# Side-chain edits in a minibinder for Cryptosporidium diamine acetyltransferase

The target is diamine acetyltransferase from Cryptosporidium.

Target sequence: MISSFEVRKATIDDYFELRNLICDVTRCTETLSREQAEERFRYNTYHPYCLVDTENGRIVGYAGFYIIPHLGRKNDSRIEHVIISKEYRNRGLGRLLCKQIIEDAKNKFNCGRIDLTVESHIAKKLYSSLEFEKVNTEVMRNSFLDLTPKSD

Starting binder sequence: SQEEKNRKILKKLVEEFREAMKKIAKEEGMENNPKVKKEIEIMKDFFKGYAKDNVKDVKKVKRKFEIMLELFLKMVQQVKKELQ

All structures and binding changes here are computed predictions, not laboratory measurements.

## 1. What does p.Glu70Tyr do in the binder's third helix?

Result: It is predicted to diminish binding relative to the starting design, which serves as the reference until a mutant surpasses it. Binder Glu70 forms a salt bridge with target Arg58, while the tyrosine mutant has no reliable modelled position on the target. Losing the charge pair is a likely cause.

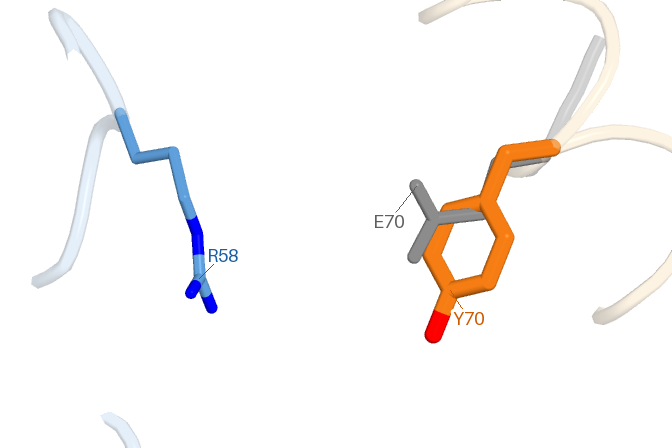
The p.Glu70Tyr edit beside target Arg58, with the old side chain gray, the new one orange and the target blue. In every panel, a dashed line is a polar contact in that particular model; the description keeps to bonds found in a majority of the models.

## 2. Does p.Gln77Lys, further along helix 3, matter?

Result: The modelled interaction is about as strong as before, so the reference stays. Neither side chain keeps in contact with the target. Elsewhere, binder Asp53 gains a salt bridge to target Arg34, without evident benefit.

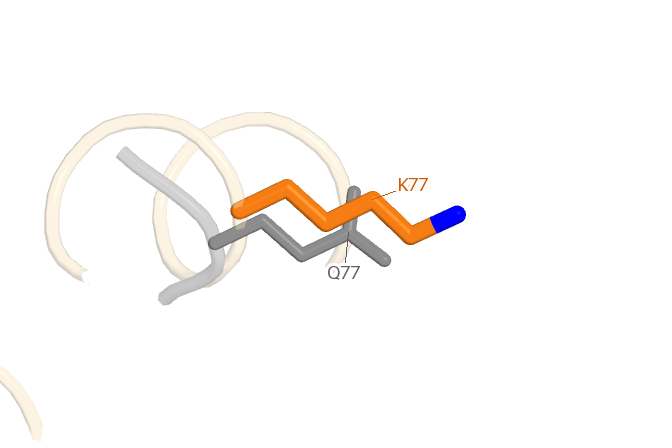
The p.Gln77Lys edit, with no target residue near enough to draw.

## 3. How does p.Phe46Ile fare in helix 2?

Result: This edit is expected to hurt. In the reference, the Phe46 ring rests against target Ile12, Tyr15, Phe16, Ser33, Arg34 and Ala37. The mutant's placement is uncertain, but isoleucine, though hydrophobic, probably cannot cover this patch as a broad, flat ring does.

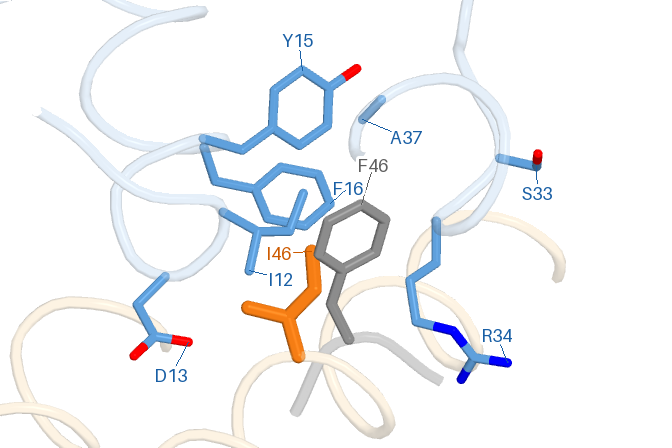
The p.Phe46Ile edit among target Ile12, Asp13, Tyr15, Phe16, Ser33, Arg34 and Ala37.

## 4. What about p.Phe46Lys at the same position?

Result: The modelled interaction gets much weaker, and no dependable arrangement of the complex emerges. Lysine removes the ring and would bring a charge near target Ile12, Tyr15 and Phe16, where shedding its surrounding water is probably costly.

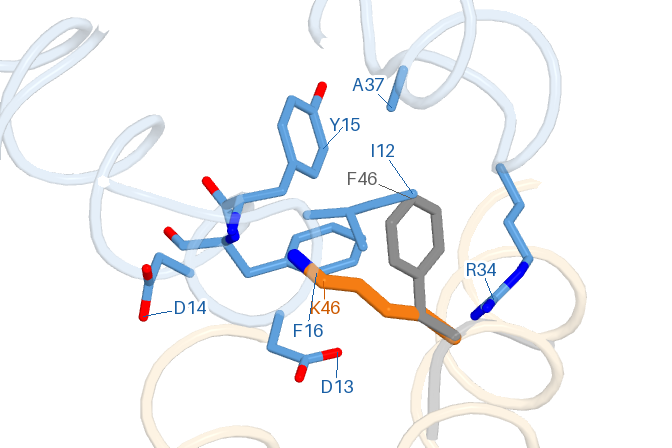
The p.Phe46Lys mutant laid onto the reference pose, with target Ile12, Asp13, Asp14, Tyr15, Phe16, Arg34 and Ala37.

## 5. What follows from p.Met21Leu in helix 1?

Result: The swap is predicted to be harmless but no improvement, and is not kept. Neither residue steadily touches the target. Binder Glu39 gains a salt bridge to target Arg19, and binder Phe46 loses contact with target Ala37, with little apparent net effect.

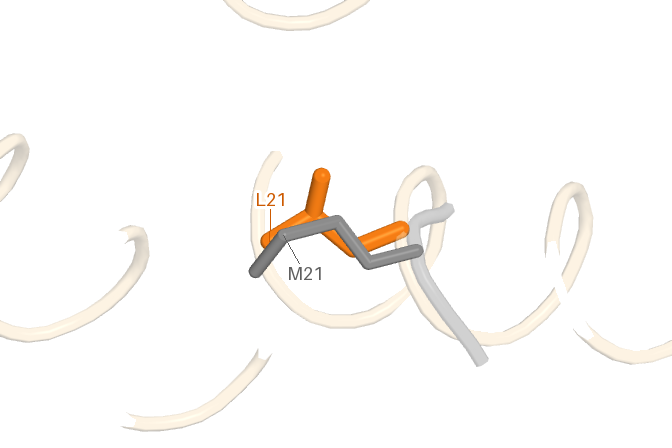
The p.Met21Leu edit, with no target residue in drawing range.

## 6. How does p.Ile42Tyr in helix 2 compare?

Result: It is predicted to be harmful. Binder Ile42 lies against Thr31 and Ser33 in a target loop. The longer, rigid tyrosine may crowd that loop, although the mutant complex is too uncertain to confirm this.

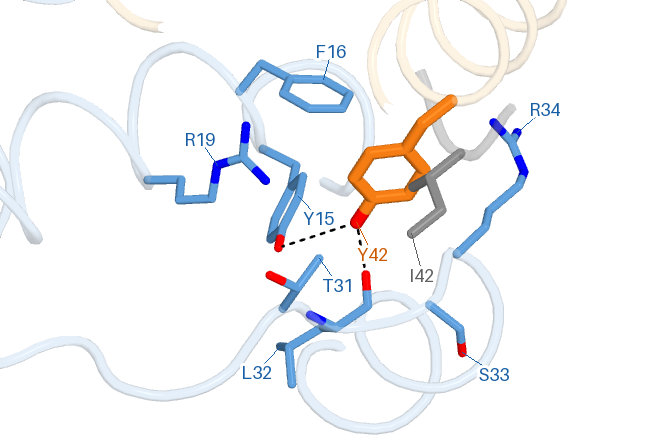
The p.Ile42Tyr edit near target Tyr15, Phe16, Arg19 and Thr31 through Arg34.

## 7. What happens with p.Phe46Gln?

Result: The modelled interaction gets weaker, and the binder cannot be placed with confidence. Glutamine is neutral but polar, so it presumably makes a poor substitute for the ring against the target's nonpolar side chains.

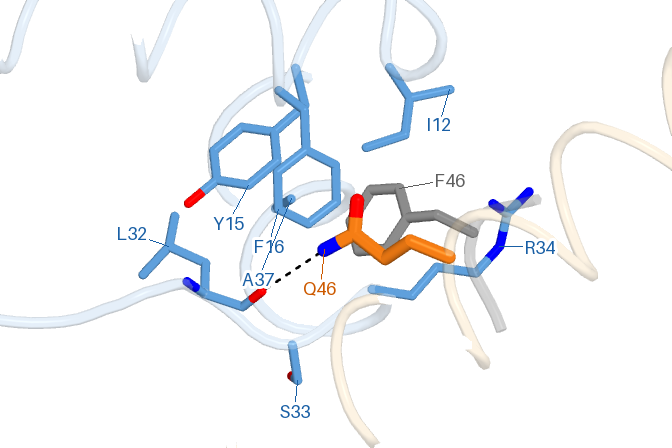
The p.Phe46Gln edit among target Ile12, Tyr15, Phe16, Leu32, Ser33, Arg34 and Ala37.

## 8. What is the effect of p.Leu71Tyr in helix 3?

Result: Binding is predicted to diminish. Binder Leu71 sits against Phe16, Glu17 and Asn20 on a target helix. The mutant yields no trustworthy contacts, but a bulky ring with a polar tip may not fit between the helices.

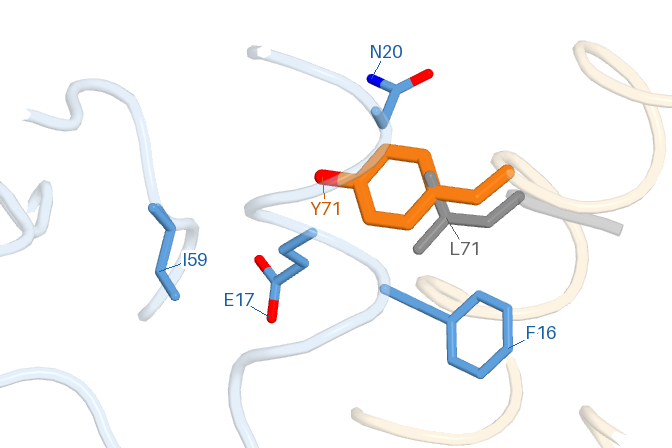
The p.Leu71Tyr edit beside target Phe16, Glu17, Asn20 and Ile59.

## 9. Does p.Tyr50Phe in helix 2 make a difference?

Result: Predicted binding is essentially unchanged, and the reference keeps tyrosine. Both rings lean on target Asp13, which suggests that the tyrosine hydroxyl contributes little.

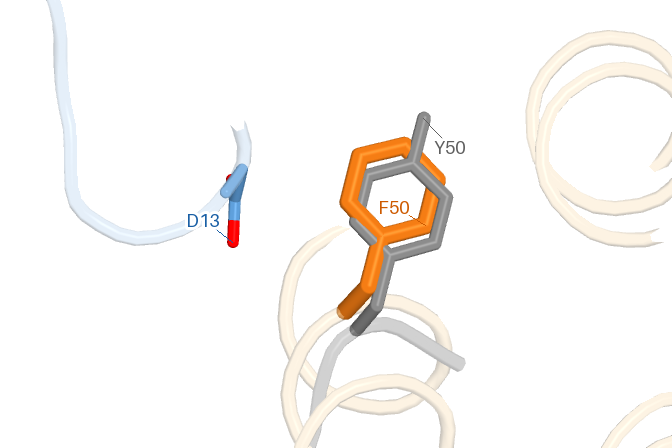
The p.Tyr50Phe edit next to target Asp13.

## 10. How does p.Phe46Arg fare?

Result: It is expected to hurt badly, and the binder's position becomes uncertain. Arginine has a flat end but, like lysine, is positively charged. That charge probably suits neither the target's hydrophobic patch nor its neighboring Arg34.

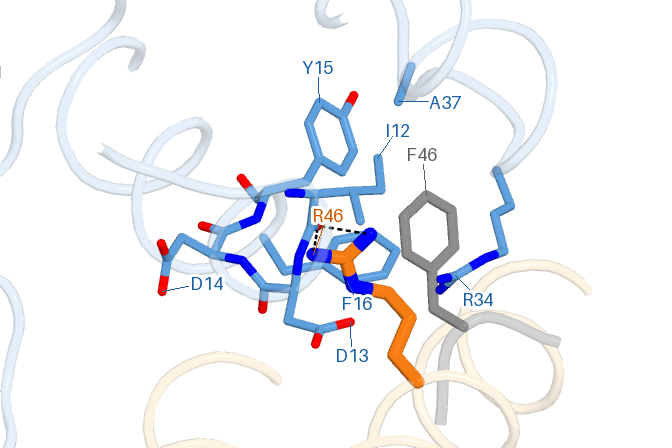
The p.Phe46Arg edit among target Ile12, Asp13, Asp14, Tyr15, Phe16, Arg34 and Ala37.

## 11. What does the charge reversal p.Glu39Lys do in helix 2?

Result: It is predicted to boost binding, and this mutant becomes the reference. Binder Glu39 touches target Thr31 and hydrogen-bonds to it. Lys39 retains a hydrogen bond there and adds a salt bridge to Asp152, the target's last residue. Binder Met75 also comes to rest on target Phe16, and binder Glu82 gains a hydrogen bond to target Ser151. A positive charge plausibly suits the target's acidic end better than a negative one.

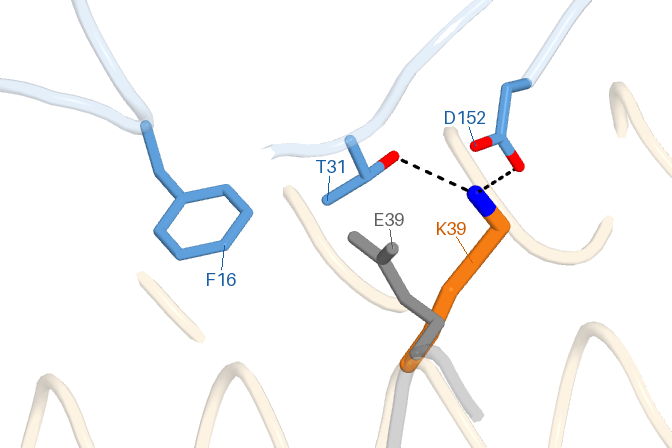
The p.Glu39Lys edit with target Phe16, Thr31 and Asp152.

## 12. What does p.Phe46Gly do to the new reference?

Result: The edit is predicted to be very harmful, leaving no well-defined complex. Glycine has no side chain to cover the patch around target Tyr15 and Phe16, and its flexibility may also destabilize the binder's second helix.

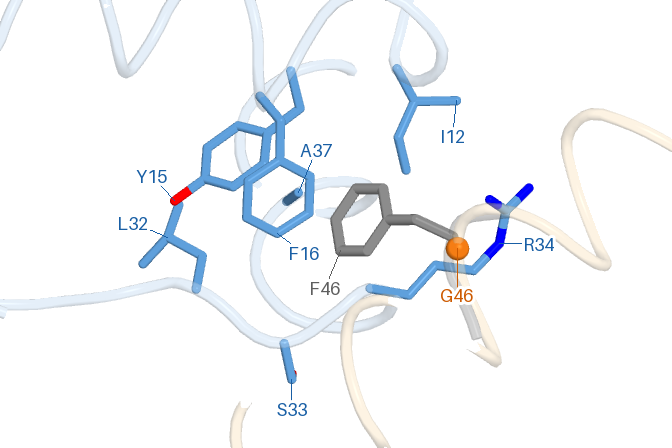
The p.Phe46Gly mutant laid onto the reference pose, with target Ile12, Tyr15, Phe16, Leu32, Ser33, Arg34 and Ala37.

## 13. Does p.Lys35Gln, early in helix 2, matter?

Result: It is expected neither to help nor to hurt, so Lys35 stays. The lysine only grazes target Ser151, and glutamine makes no lasting contact. The binder also loses the Lys39 salt bridge to target Asp152 and the Glu82 hydrogen bond to target Ser151, so those links alone may not explain the predicted benefit of Lys39.

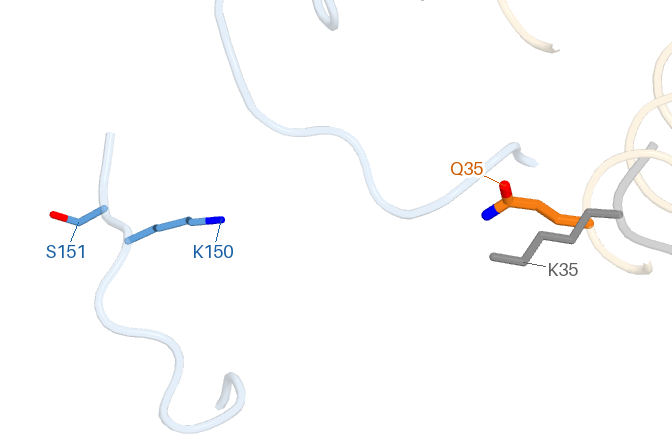
The p.Lys35Gln edit near target Lys150 and Ser151.

## 14. How does p.Leu71Ile in helix 3 compare?

Result: The modelled interaction gets stronger, and Ile71 joins Lys39 in the reference. Isoleucine meets target Phe16, Glu17 and Asn20 just as leucine does, so the contacts do not explain the gain. Taken with the tyrosine mutant, this suggests a snug site where the branching of an aliphatic side chain matters.

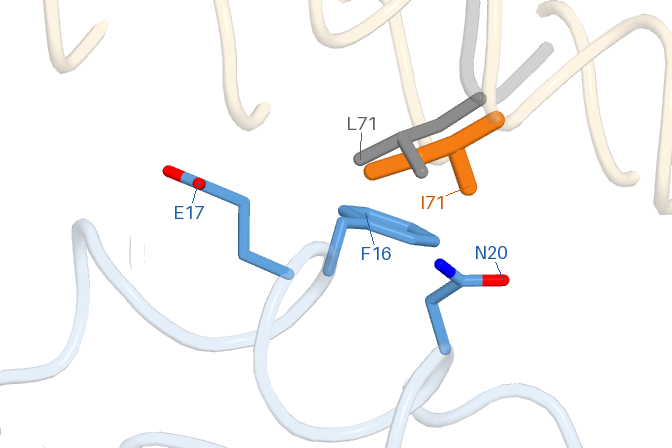
The p.Leu71Ile edit beside target Phe16, Glu17 and Asn20.

## 15. What happens with p.Tyr50Ile in helix 2?

Result: It is predicted to boost binding greatly and is carried into the reference. Like tyrosine, Ile50 rests on target Asp13, but its surroundings change. Target Arg34 gains a backbone hydrogen bond involving binder Phe46 and a salt bridge with binder Asp53, while binder Asn54 hydrogen-bonds to target Asp13. Binder Lys39 is no longer close to the like charge of target Arg19, and binder Ile42 and Met75 lose contact with target Phe16.

Since phenylalanine here makes little difference, replacing the ring with a smaller branched side chain may let this end of the helix settle closer. The Asp53 bridge is unlikely to be the whole reason, as it also appears with p.Gln77Lys.

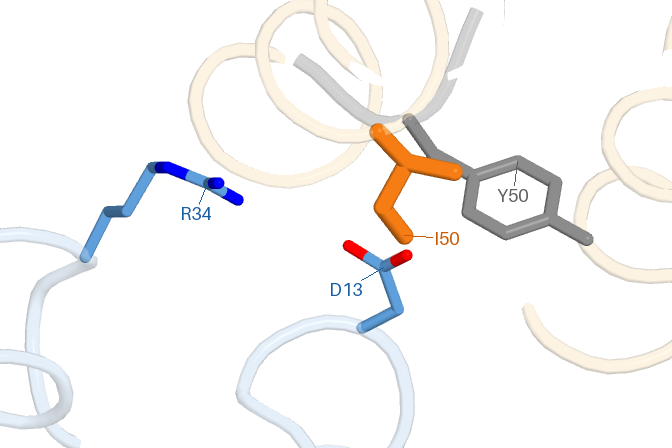
The p.Tyr50Ile edit with target Asp13 and Arg34.

## 16. What does p.Val79Ile do late in helix 3?

Result: Predicted binding holds level, and the reference is unchanged. Binder Val79 just brushes target Asp152, and isoleucine finds no steady partner, so the position appears peripheral.

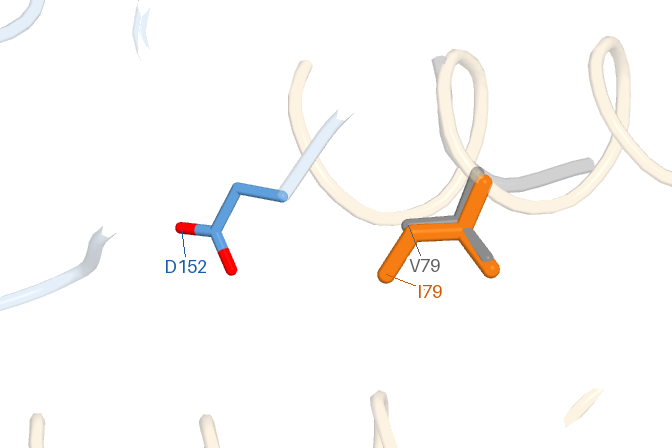
The p.Val79Ile edit near target Asp152.

## 17. What is the effect of p.Lys44Tyr in helix 2?

Result: This mutant is predicted to be neutral and is set aside. Neither side chain consistently reaches the target, which probably explains why trading a charge for a ring matters so little.

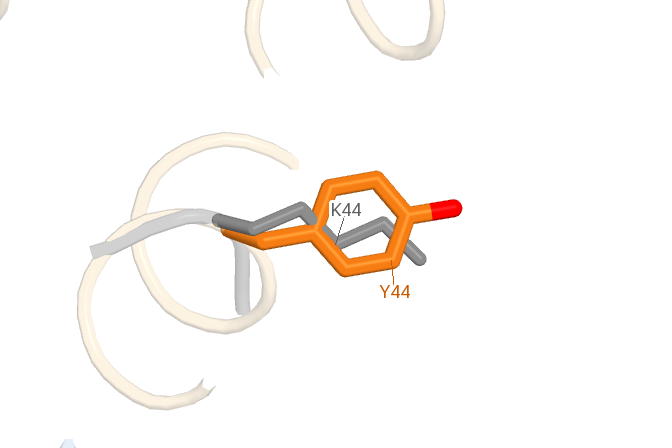
The p.Lys44Tyr edit, with no target residue close enough to show.

## 18. Does p.Glu82Ser, at the end of helix 3, make a difference?

Result: The modelled interaction stays about as strong, and Glu82 is retained. The glutamate lies against target Ser151 and hydrogen-bonds to it, whereas the shorter serine scarcely reaches it. This link between chain ends seems dispensable.

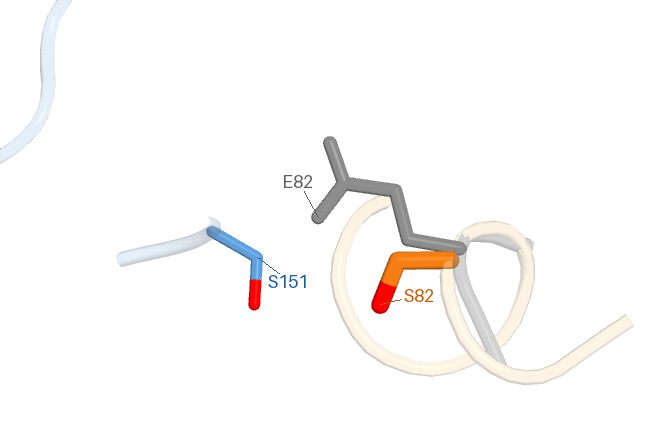
The p.Glu82Ser edit next to target Ser151.

## 19. How does p.Met43Leu fare in helix 2?

Result: It is expected to hurt, so Met43 stays. Both residues press against target Phe16, and binder Met75 regains contact with that ring, so the contacts offer no clear explanation. Flexible, unbranched methionine may simply conform to the ring better.

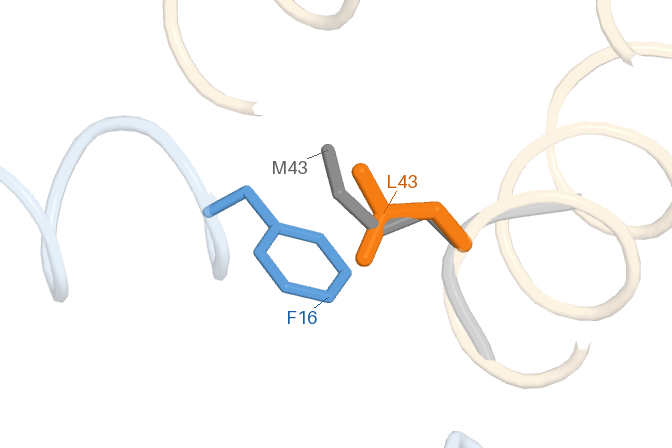
The p.Met43Leu edit beside target Phe16.

## Which design ranks highest?

The best design carries p.Glu39Lys + p.Tyr50Ile + p.Leu71Ile. It is predicted to bind far better than the starting design, and its interface is modelled with confidence.

Final binder sequence: SQEEKNRKILKKLVEEFREAMKKIAKEEGMENNPKVKKKIEIMKDFFKGIAKDNVKDVKKVKRKFEIMLEIFLKMVQQVKKELQ

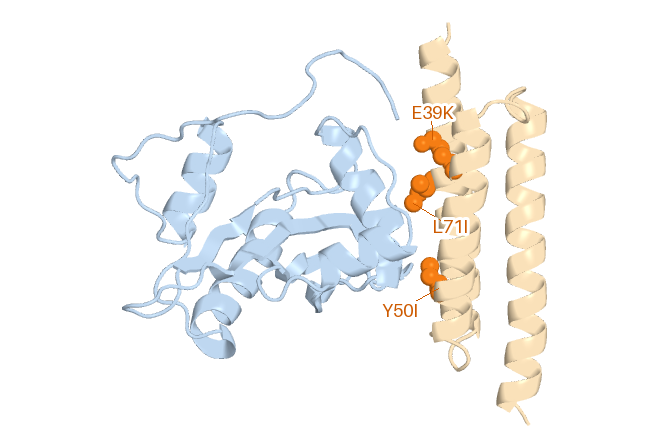
The final complex, with the target pale blue, the binder pale orange and side chains that differ from the start as orange spheres.

## What does this target want from a binder?

The predictions favor a closely fitted hydrophobic center on binder helices 2 and 3. Binder Phe46 covers the patch around target Ile12, Tyr15 and Phe16, and outperforms every replacement tried. Target Phe16 also contacts binder Met43, Met68 and Ile71, with methionine preferred to leucine at 43. Isoleucine is favored over tyrosine at binder positions 42, 50 and 71, and over leucine at 71.

Around this center, the predictions favor complementary charges: binder Lys39 near target Thr31 and Asp152, and binder Glu70 opposite target Arg58. The final model also pairs binder Lys60, Lys64 and Lys74 with acidic target residues, and binder Asp53 with target Arg34, though no mutant edits these positions.

The changes to avoid, by these predictions, are a positive charge or glycine at binder position 46 above all, followed by other losses of that ring, tyrosine at 42, 70 or 71, and leucine at 43. The edits tried at 21, 35, 44, 77, 79 and 82 leave predicted binding about the same.